The starting design is a nanobody against a ZrgA family zinc uptake protein from an unclassified Marinobacter. Every structure and binding effect here comes from computation, and none is measured. Numbering is sequential along each chain, with no antibody scheme applied.

Target: MPSRILPRLATNLITTLALSTTPALAGDNPGAHQHGQAVLQAAVEGQAIDVMLRTPAFNLLGFEYSPRSEEERSRQDQVRSWLSSTPLLSLTDGNCQVAAGQVDLHDDGTTEEHEHEHEHEHEHEHEHEHEEHGDEHDAAPTHRDVEVSQIIHCDRPIAGQELTSPMPERFSDLEELRLEWLSEHGQGSGSLSQDQPTVKLTP

Starting nanobody: EVQLVESGGGLVQAGGSLGLSCSASGLTSNIPPDGWYRQAPGKQREFVARILSGGSTIYADTVKGRFTISRDNAKNTVYLQMNSLKPEDTAVYYCSSGQFGGGIYWGQGTLVTVSS

Modelled complex:
Amino acid sequence: MPSRILPRLATNLITTLALSTTPALAGDNPGAHQHGQAVLQAAVEGQAIDVMLRTPAFNLLGFEYSPRSEEERSRQDQVRSWLSSTPLLSLTDGNCQVAAGQVDLHDDGTTEEHEHEHEHEHEHEHEHEHEEHGDEHDAAPTHRDVEVSQIIHCDRPIAGQELTSPMPERFSDLEELRLEWLSEHGQGSGSLSQDQPTVKLTP
Amino acid sequence: EVQLVESGGGLVQAGGSLGLSCSASGLTSNIPPDGWYRQAPGKQREFVARILSGGSTIYADTVKGRFTISRDNAKNTVYLQMNSLKPEDTAVYYCSSGQFGGGIYWGQGTLVTVSS
């Protein structure tokens, strides 16, 4: 005879785990999370590639502060020159060159007091001079992103072709270059690294 | 969604000037416009100008010295001042925004017609 009761195994409440999306402290370290990773966006039209790169400065320089020594300044100058003139994407089986390039090292967190006067001549209509006394930086850990824009011209149509980047070989601190691309044939993404420096632009 | 709205297009005589503007609206208010492209009839869309987040600018060779890109961060708006216009500048002008991790966006376009 007897019995009974095996109760309440109804542990349905378990699902309450609430998305405790791990708190966030990860959000507090996006810069550290981003070291070793960079994003390259590419728009392809015919024989032209319009690229924009964003990366932590660490991936290119090994530091993110404004250069303090002549060696660091020389390294930054060499990197700027390389980024201005070397196609960040090229045809594996063709020739490409930078038709227009600009590098924004964004190093004004600690150096605006001695340099940025040359922008004044640009058109002077902006009236943005107050942004430099900005408000930022002196309290927080220094993180610096670098932006690069290039218009690249190649000797043949690009859509559907295999492209290569010289960046992973050039910059040993860059572990992964994430590519997002758009062409006449569709869009896609890829990942470039020293072990895999090529990507094919097929949707 | 991303909504980029260009304005300022129209008909202008060769040698004249025209100012374009582009603002992001709706969900795209945190995705600033940063550049301009154009497409003439029967031609591929081509790059015109870009302004980087630090303020540096880049131009296509065909417009250097005649066109100026600028922006107003407070208004989330990018501008293109076009001077010394030529019939070859006739095109639909598109504002663009690149959002890292989110793709490249274009607006609907504004027609610029430069008559001789």

The binder lies across the target's strands. Its CDR2 covers target Ala100 to Asp104, Glu147 and Ser149, and its Arg50 forms a salt bridge with target Asp50. CDR3 sits around target Gln41, while framework residues meet target Glu45, Asp50 and Ile151. Each candidate is compared with its parent, the best design up to that point.

The first candidate combines R50W and F100Y. Besides its salt bridge, binder Arg50 rests on target Met52 and hydrogen-bonds to Ser149. Phe100, in CDR3, lies against target Val39, Gln41, Met52, Leu53 and Arg54. The pair is probably far looser than the parent, and no reliable pose emerges. Tryptophan cannot pair with a carboxylate as arginine does, and the tyrosine hydroxyl may lack room or a partner.

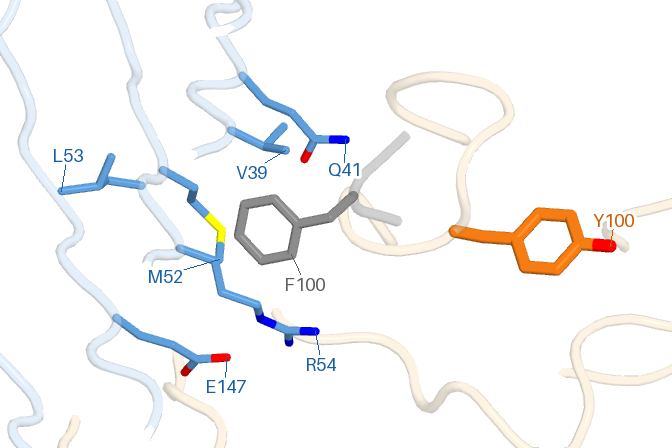
F100Y overlaid on the parent's pose near target Val39, Met52 and Arg54, with the old side chain gray, the new one orange and target residues blue. Here and below, any dashes link polar atoms that lie close in one sampled model; the text counts only contacts that most of the models share.

Next come T57V in CDR2, where threonine grazes target Gln102, and G102P in CDR3, where glycine brushes target Gln41 and Glu180. With both installed, the binder is predicted to be inferior, and its placement is uncertain. Proline may restrict a loop that meets the target through its backbone.

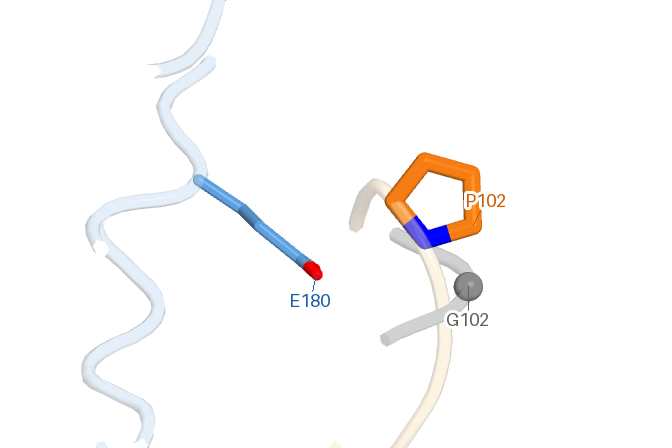
G102P overlaid on the parent's pose beside target Glu180.

G54R and G55V alter neighbouring CDR2 glycines. Gly54 makes a backbone hydrogen bond to target Asp104, which Gly55 only skims. The substitutions probably impair binding severely, leaving no dependable pose. This turn may need backbone angles that glycine adopts most easily.

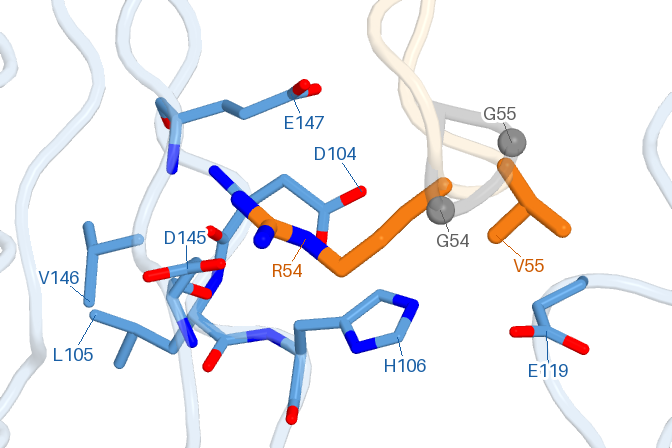
G54R and G55V overlaid on the parent's pose near target Asp104, His106 and Glu147.

Y59R and G98Y replace two marginal contacts, CDR2 Tyr59 with target Ala100 and CDR3 Gly98 with target Gln41. This mutant should bind far more avidly, and it becomes the parent. Tyr98 lies against target Gln41 and Met52 and hydrogen-bonds to both the side chain and backbone of Asp50. The pose shifts, and binder Arg45 loses its backbone bond to target Glu45. Arg59 makes no lasting contact, so filling the space at 98 is the likelier explanation, though the two are not separated.

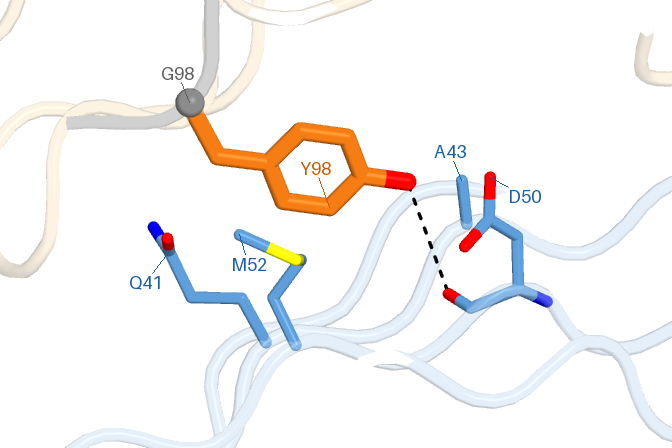
G98Y among target Gln41, Asp50 and Met52.

Y98Q and F100L remove the two CDR3 rings that share target Gln41 and Met52. The computed verdict is strongly detrimental, with no trustworthy pose. Smaller, flexible side chains may cover this patch too poorly when both rings go at once.

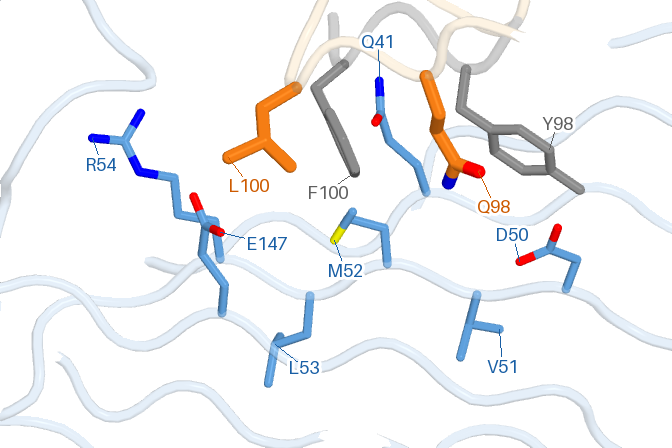
F100L and Y98Q near target Gln41, Asp50, Met52 and Arg54.

Y98G strips away the tyrosine that bonds to target Asp50, while I104T changes a CDR3 isoleucine resting on target Gln41 and Leu182. Following these substitutions, predicted binding is greatly reduced and the binder finds no clear placement. Both remove nonpolar surface around target Gln41, a plausible cause.

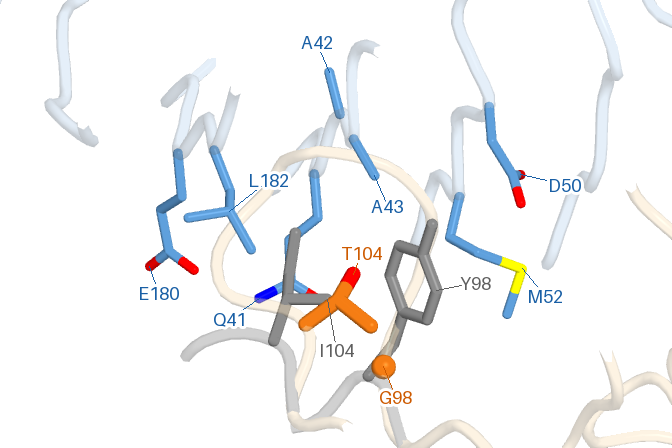
I104T and Y98G overlaid on the parent's pose near target Gln41, Asp50 and Leu182.

L52G and G55Y return to CDR2. Leu52 lies on target Met52, Gln102, Asp104 and Glu147, and Gly55 skims Asp104. This candidate is probably much looser than the parent. Binder Gly52 only grazes target Glu147, and Tyr55 finds no stable partner, so the leucine's packing appears to be lost with nothing in return.

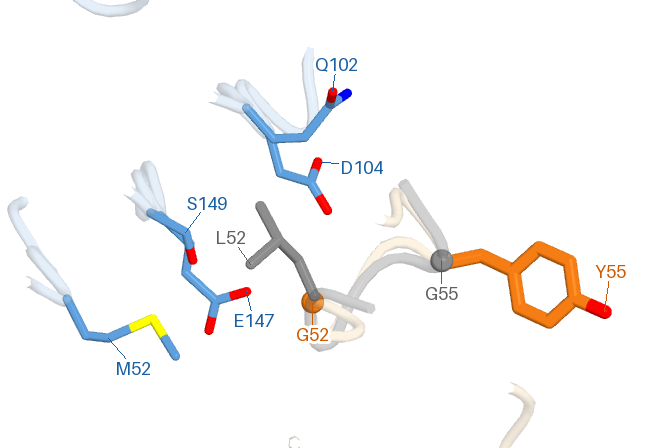
L52G and G55Y near target Met52, Gln102, Asp104 and Glu147.

R50H and Y98T change two binder residues that each engage target Asp50 and Met52. With these installed, the model expects a far inferior binder and cannot place it with confidence. Histidine is shorter than arginine and mostly neutral, and threonine lacks tyrosine's reach, so target Asp50 may lose both partners.

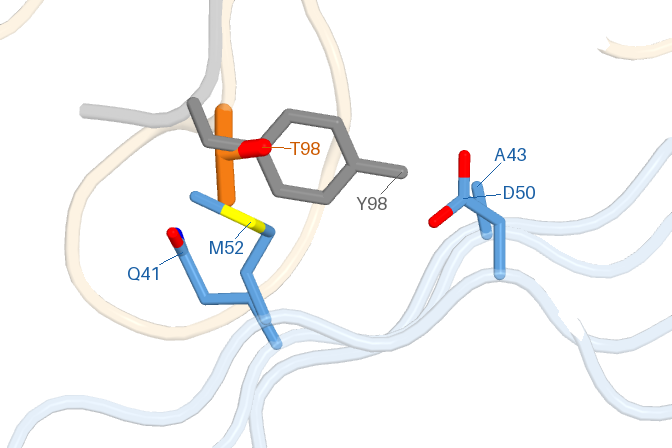
Y98T overlaid on the parent's pose near target Gln41, Asp50 and Met52.

T57N and I104F revisit the threonine at the edge of target Gln102 and the isoleucine on target Gln41 and Leu182. Together they probably impair binding. Asn57 gains a backbone hydrogen bond to target Gln102, but Phe104 settles on target Ala43 instead of the isoleucine's partners, and binder Tyr37 stops packing against target Asp50. The ring may be too bulky for this site.

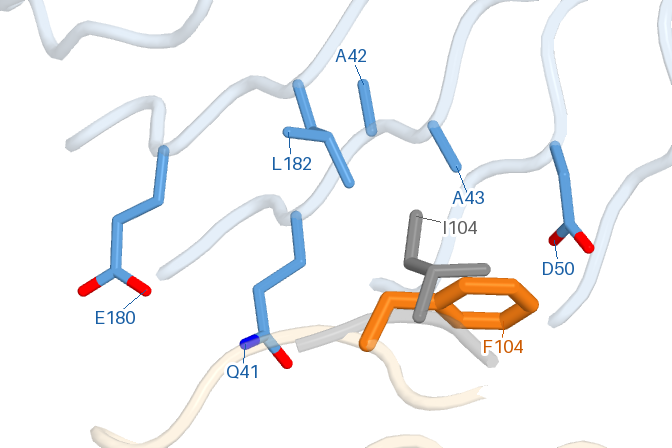
I104F near target Gln41, Ala43 and Leu182.

S53Y replaces a CDR2 serine that hydrogen-bonds to target His106 and Glu147, and G103Y a CDR3 glycine lightly touching target Gln41 and Glu180. The mutant should bind much less avidly, and no convincing pose is found. Large rings at these close approaches could push the binder away from the strands.

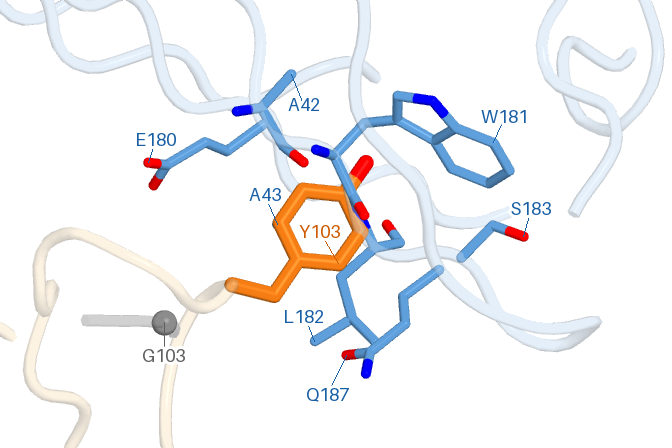
G103Y overlaid on the parent's pose near target Ala42, Glu180 and Leu182.

L52W enlarges the leucine between target Met52, Gln102, Asp104 and Glu147, and G102E adds a charge where glycine brushes target Glu180. The predicted verdict is heavily detrimental, and the pose is unresolved. Tryptophan may overfill the site, while glutamate risks repulsion from the target's carboxylate.

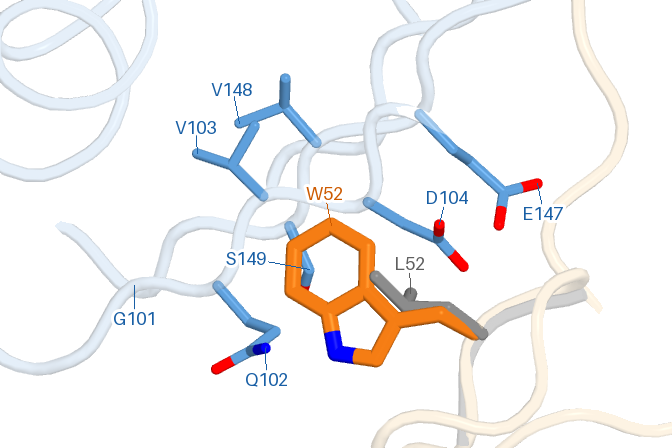
L52W overlaid on the parent's pose near target Gln102, Asp104 and Glu147.

R59Y restores tyrosine where arginine has no lasting contact, and G102N again changes the glycine near target Glu180. Following this pair, modelled binding is enhanced, and the candidate becomes the parent. Tyr59 has no stable contact, and Asn102 only grazes target Gln41 and Glu180. The contacts do not explain the gain.

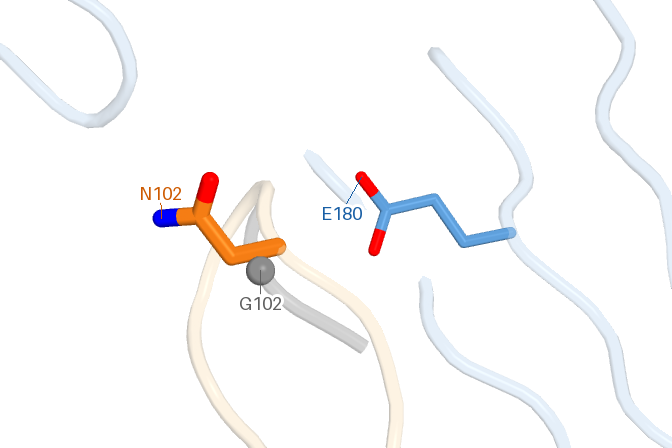
G102N beside target Glu180.

D34M changes a CDR1 aspartate with no persistent target contact. It comes with Y98N, where tyrosine lies on target Gln41 and Met52 and bonds to the backbone of Asp50. The candidate is probably tighter and takes over as parent. Asn98 hydrogen-bonds to target Gln41 and still touches Met52, while Met34 makes no steady contact. In the shifted pose, binder Pro33 packs on target Met52 and Ile58 on target Ser149, but Ser53 loses target His106 and Ile104 loses target Ala42.

Position 98 therefore need not be aromatic, and the earlier glutamine and threonine came with other substitutions that could explain their results. Removing a negative charge near an acidic target may also help, so neither substitution gets sole credit.

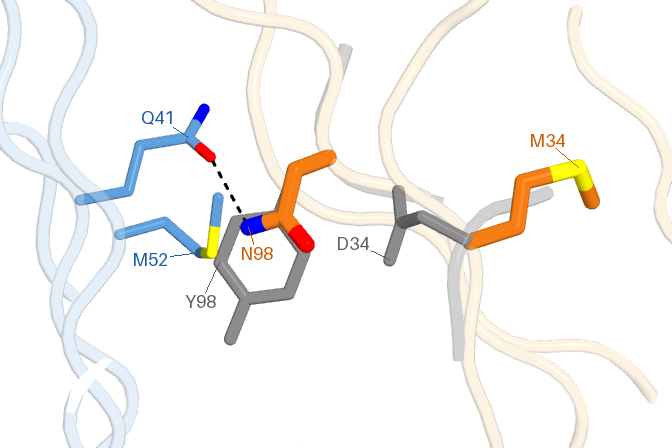
Y98N and D34M with target Gln41 and Met52, the old binder overlaid on the new pose.

Q99E changes a CDR3 glutamine whose backbone bonds to target Gln41, and N102G removes the asparagine skimming target Glu180. With these installed, the binder is predicted to be about equivalent, so the parent stays. Glu99 keeps the backbone bond and Gly102 the faint contact, while a shift lets binder Gly54 bond to target His106. Neither original side chain appears essential here.

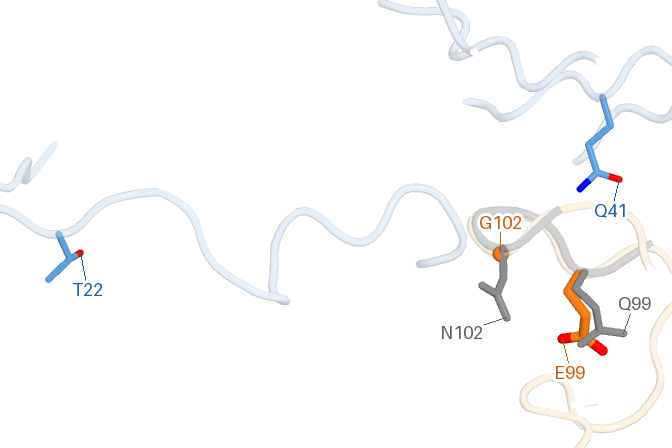
Q99E and N102G near target Thr22 and Gln41.

S56M and I58L alter CDR2, where Ser56 rests on target Gln102 and Ile58 covers target Ala100, Gly101, Gln102 and Ser149. The pair probably impairs binding. The pose moves, yet Leu58 keeps the same partners and Met56 adds target Asp104, so the contacts offer no clear reason. Serine and the β-branched isoleucine may simply fit these strands better.

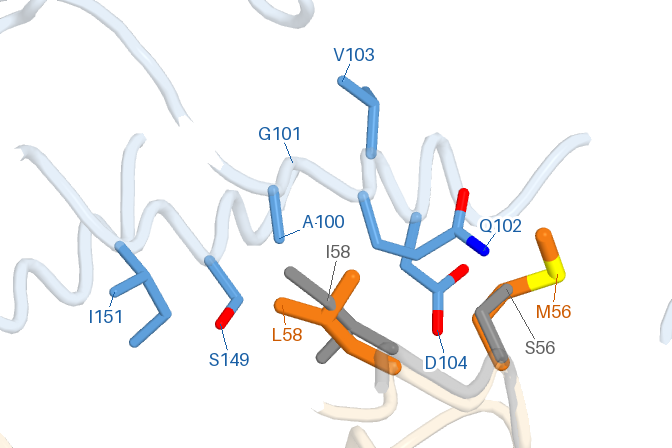
I58L and S56M over target Ala100, Gln102, Asp104 and Ser149.

G101S and N102Q change CDR3 beside target Glu180, which Gly101 bonds through its backbone and Asn102 merely brushes. This mutant should bind about as well as the parent, which is retained. In a shifted pose, both contacts persist, and Ser101 also touches target Pro30 and hydrogen-bonds to its backbone. That peripheral addition seems to contribute little.

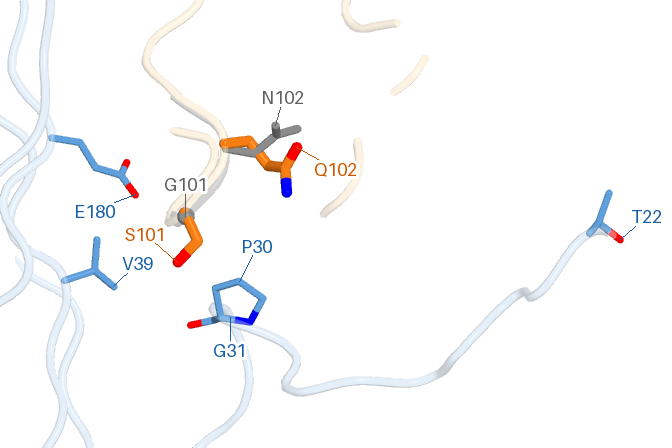
G101S and N102Q near target Pro30 and Glu180.

The best design carries D34M, Y98N and G102N from the path above, with Tyr59 restored and Asn98 standing where the start has glycine. It is predicted to bind far better than the starting design, through a confidently modelled interface.

Final nanobody: EVQLVESGGGLVQAGGSLGLSCSASGLTSNIPPMGWYRQAPGKQREFVARILSGGSTIYADTVKGRFTISRDNAKNTVYLQMNSLKPEDTAVYYCSSNQFGNGIYWGQGTLVTVSS

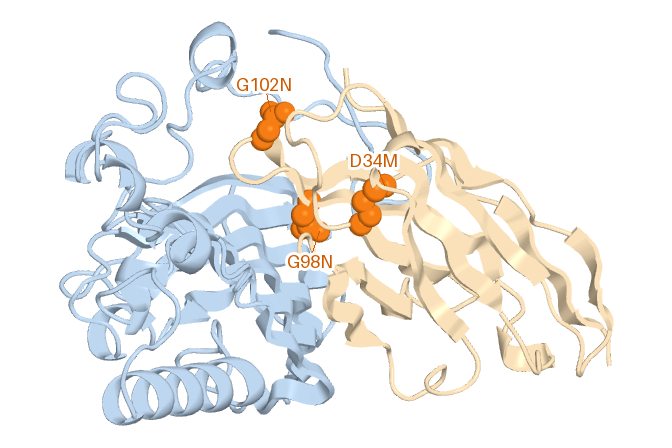
The final complex, with the target pale blue, the binder pale orange and side chains that differ from the start as orange spheres.

The predictions favor a binder that covers target Met52 and satisfies the polar residues around it. On the binder, that means arginine at 50 and Tyr37 for target Asp50, phenylalanine at 100, and medium aliphatic side chains at 52, 58 and 104. Position 98 does well with a side chain that both touches target Met52 and hydrogen-bonds nearby, as asparagine and tyrosine do. Small residues at binder positions 53 to 56 suit the approach to target Gln102, Asp104 and Glu147, and a compact CDR3 tip keeps backbone bonds to target Gln41 and Glu180. Binder positions 99, 101 and 102 tolerate some polar substitutions.

The predictions disfavor bulky residues at binder positions 52 to 55, 103 and 104, removal of the leucine at 52, loss of the Arg50 salt bridge, and proline or glutamate at 102. Because the substitutions all come in pairs, each single-position preference remains an inference.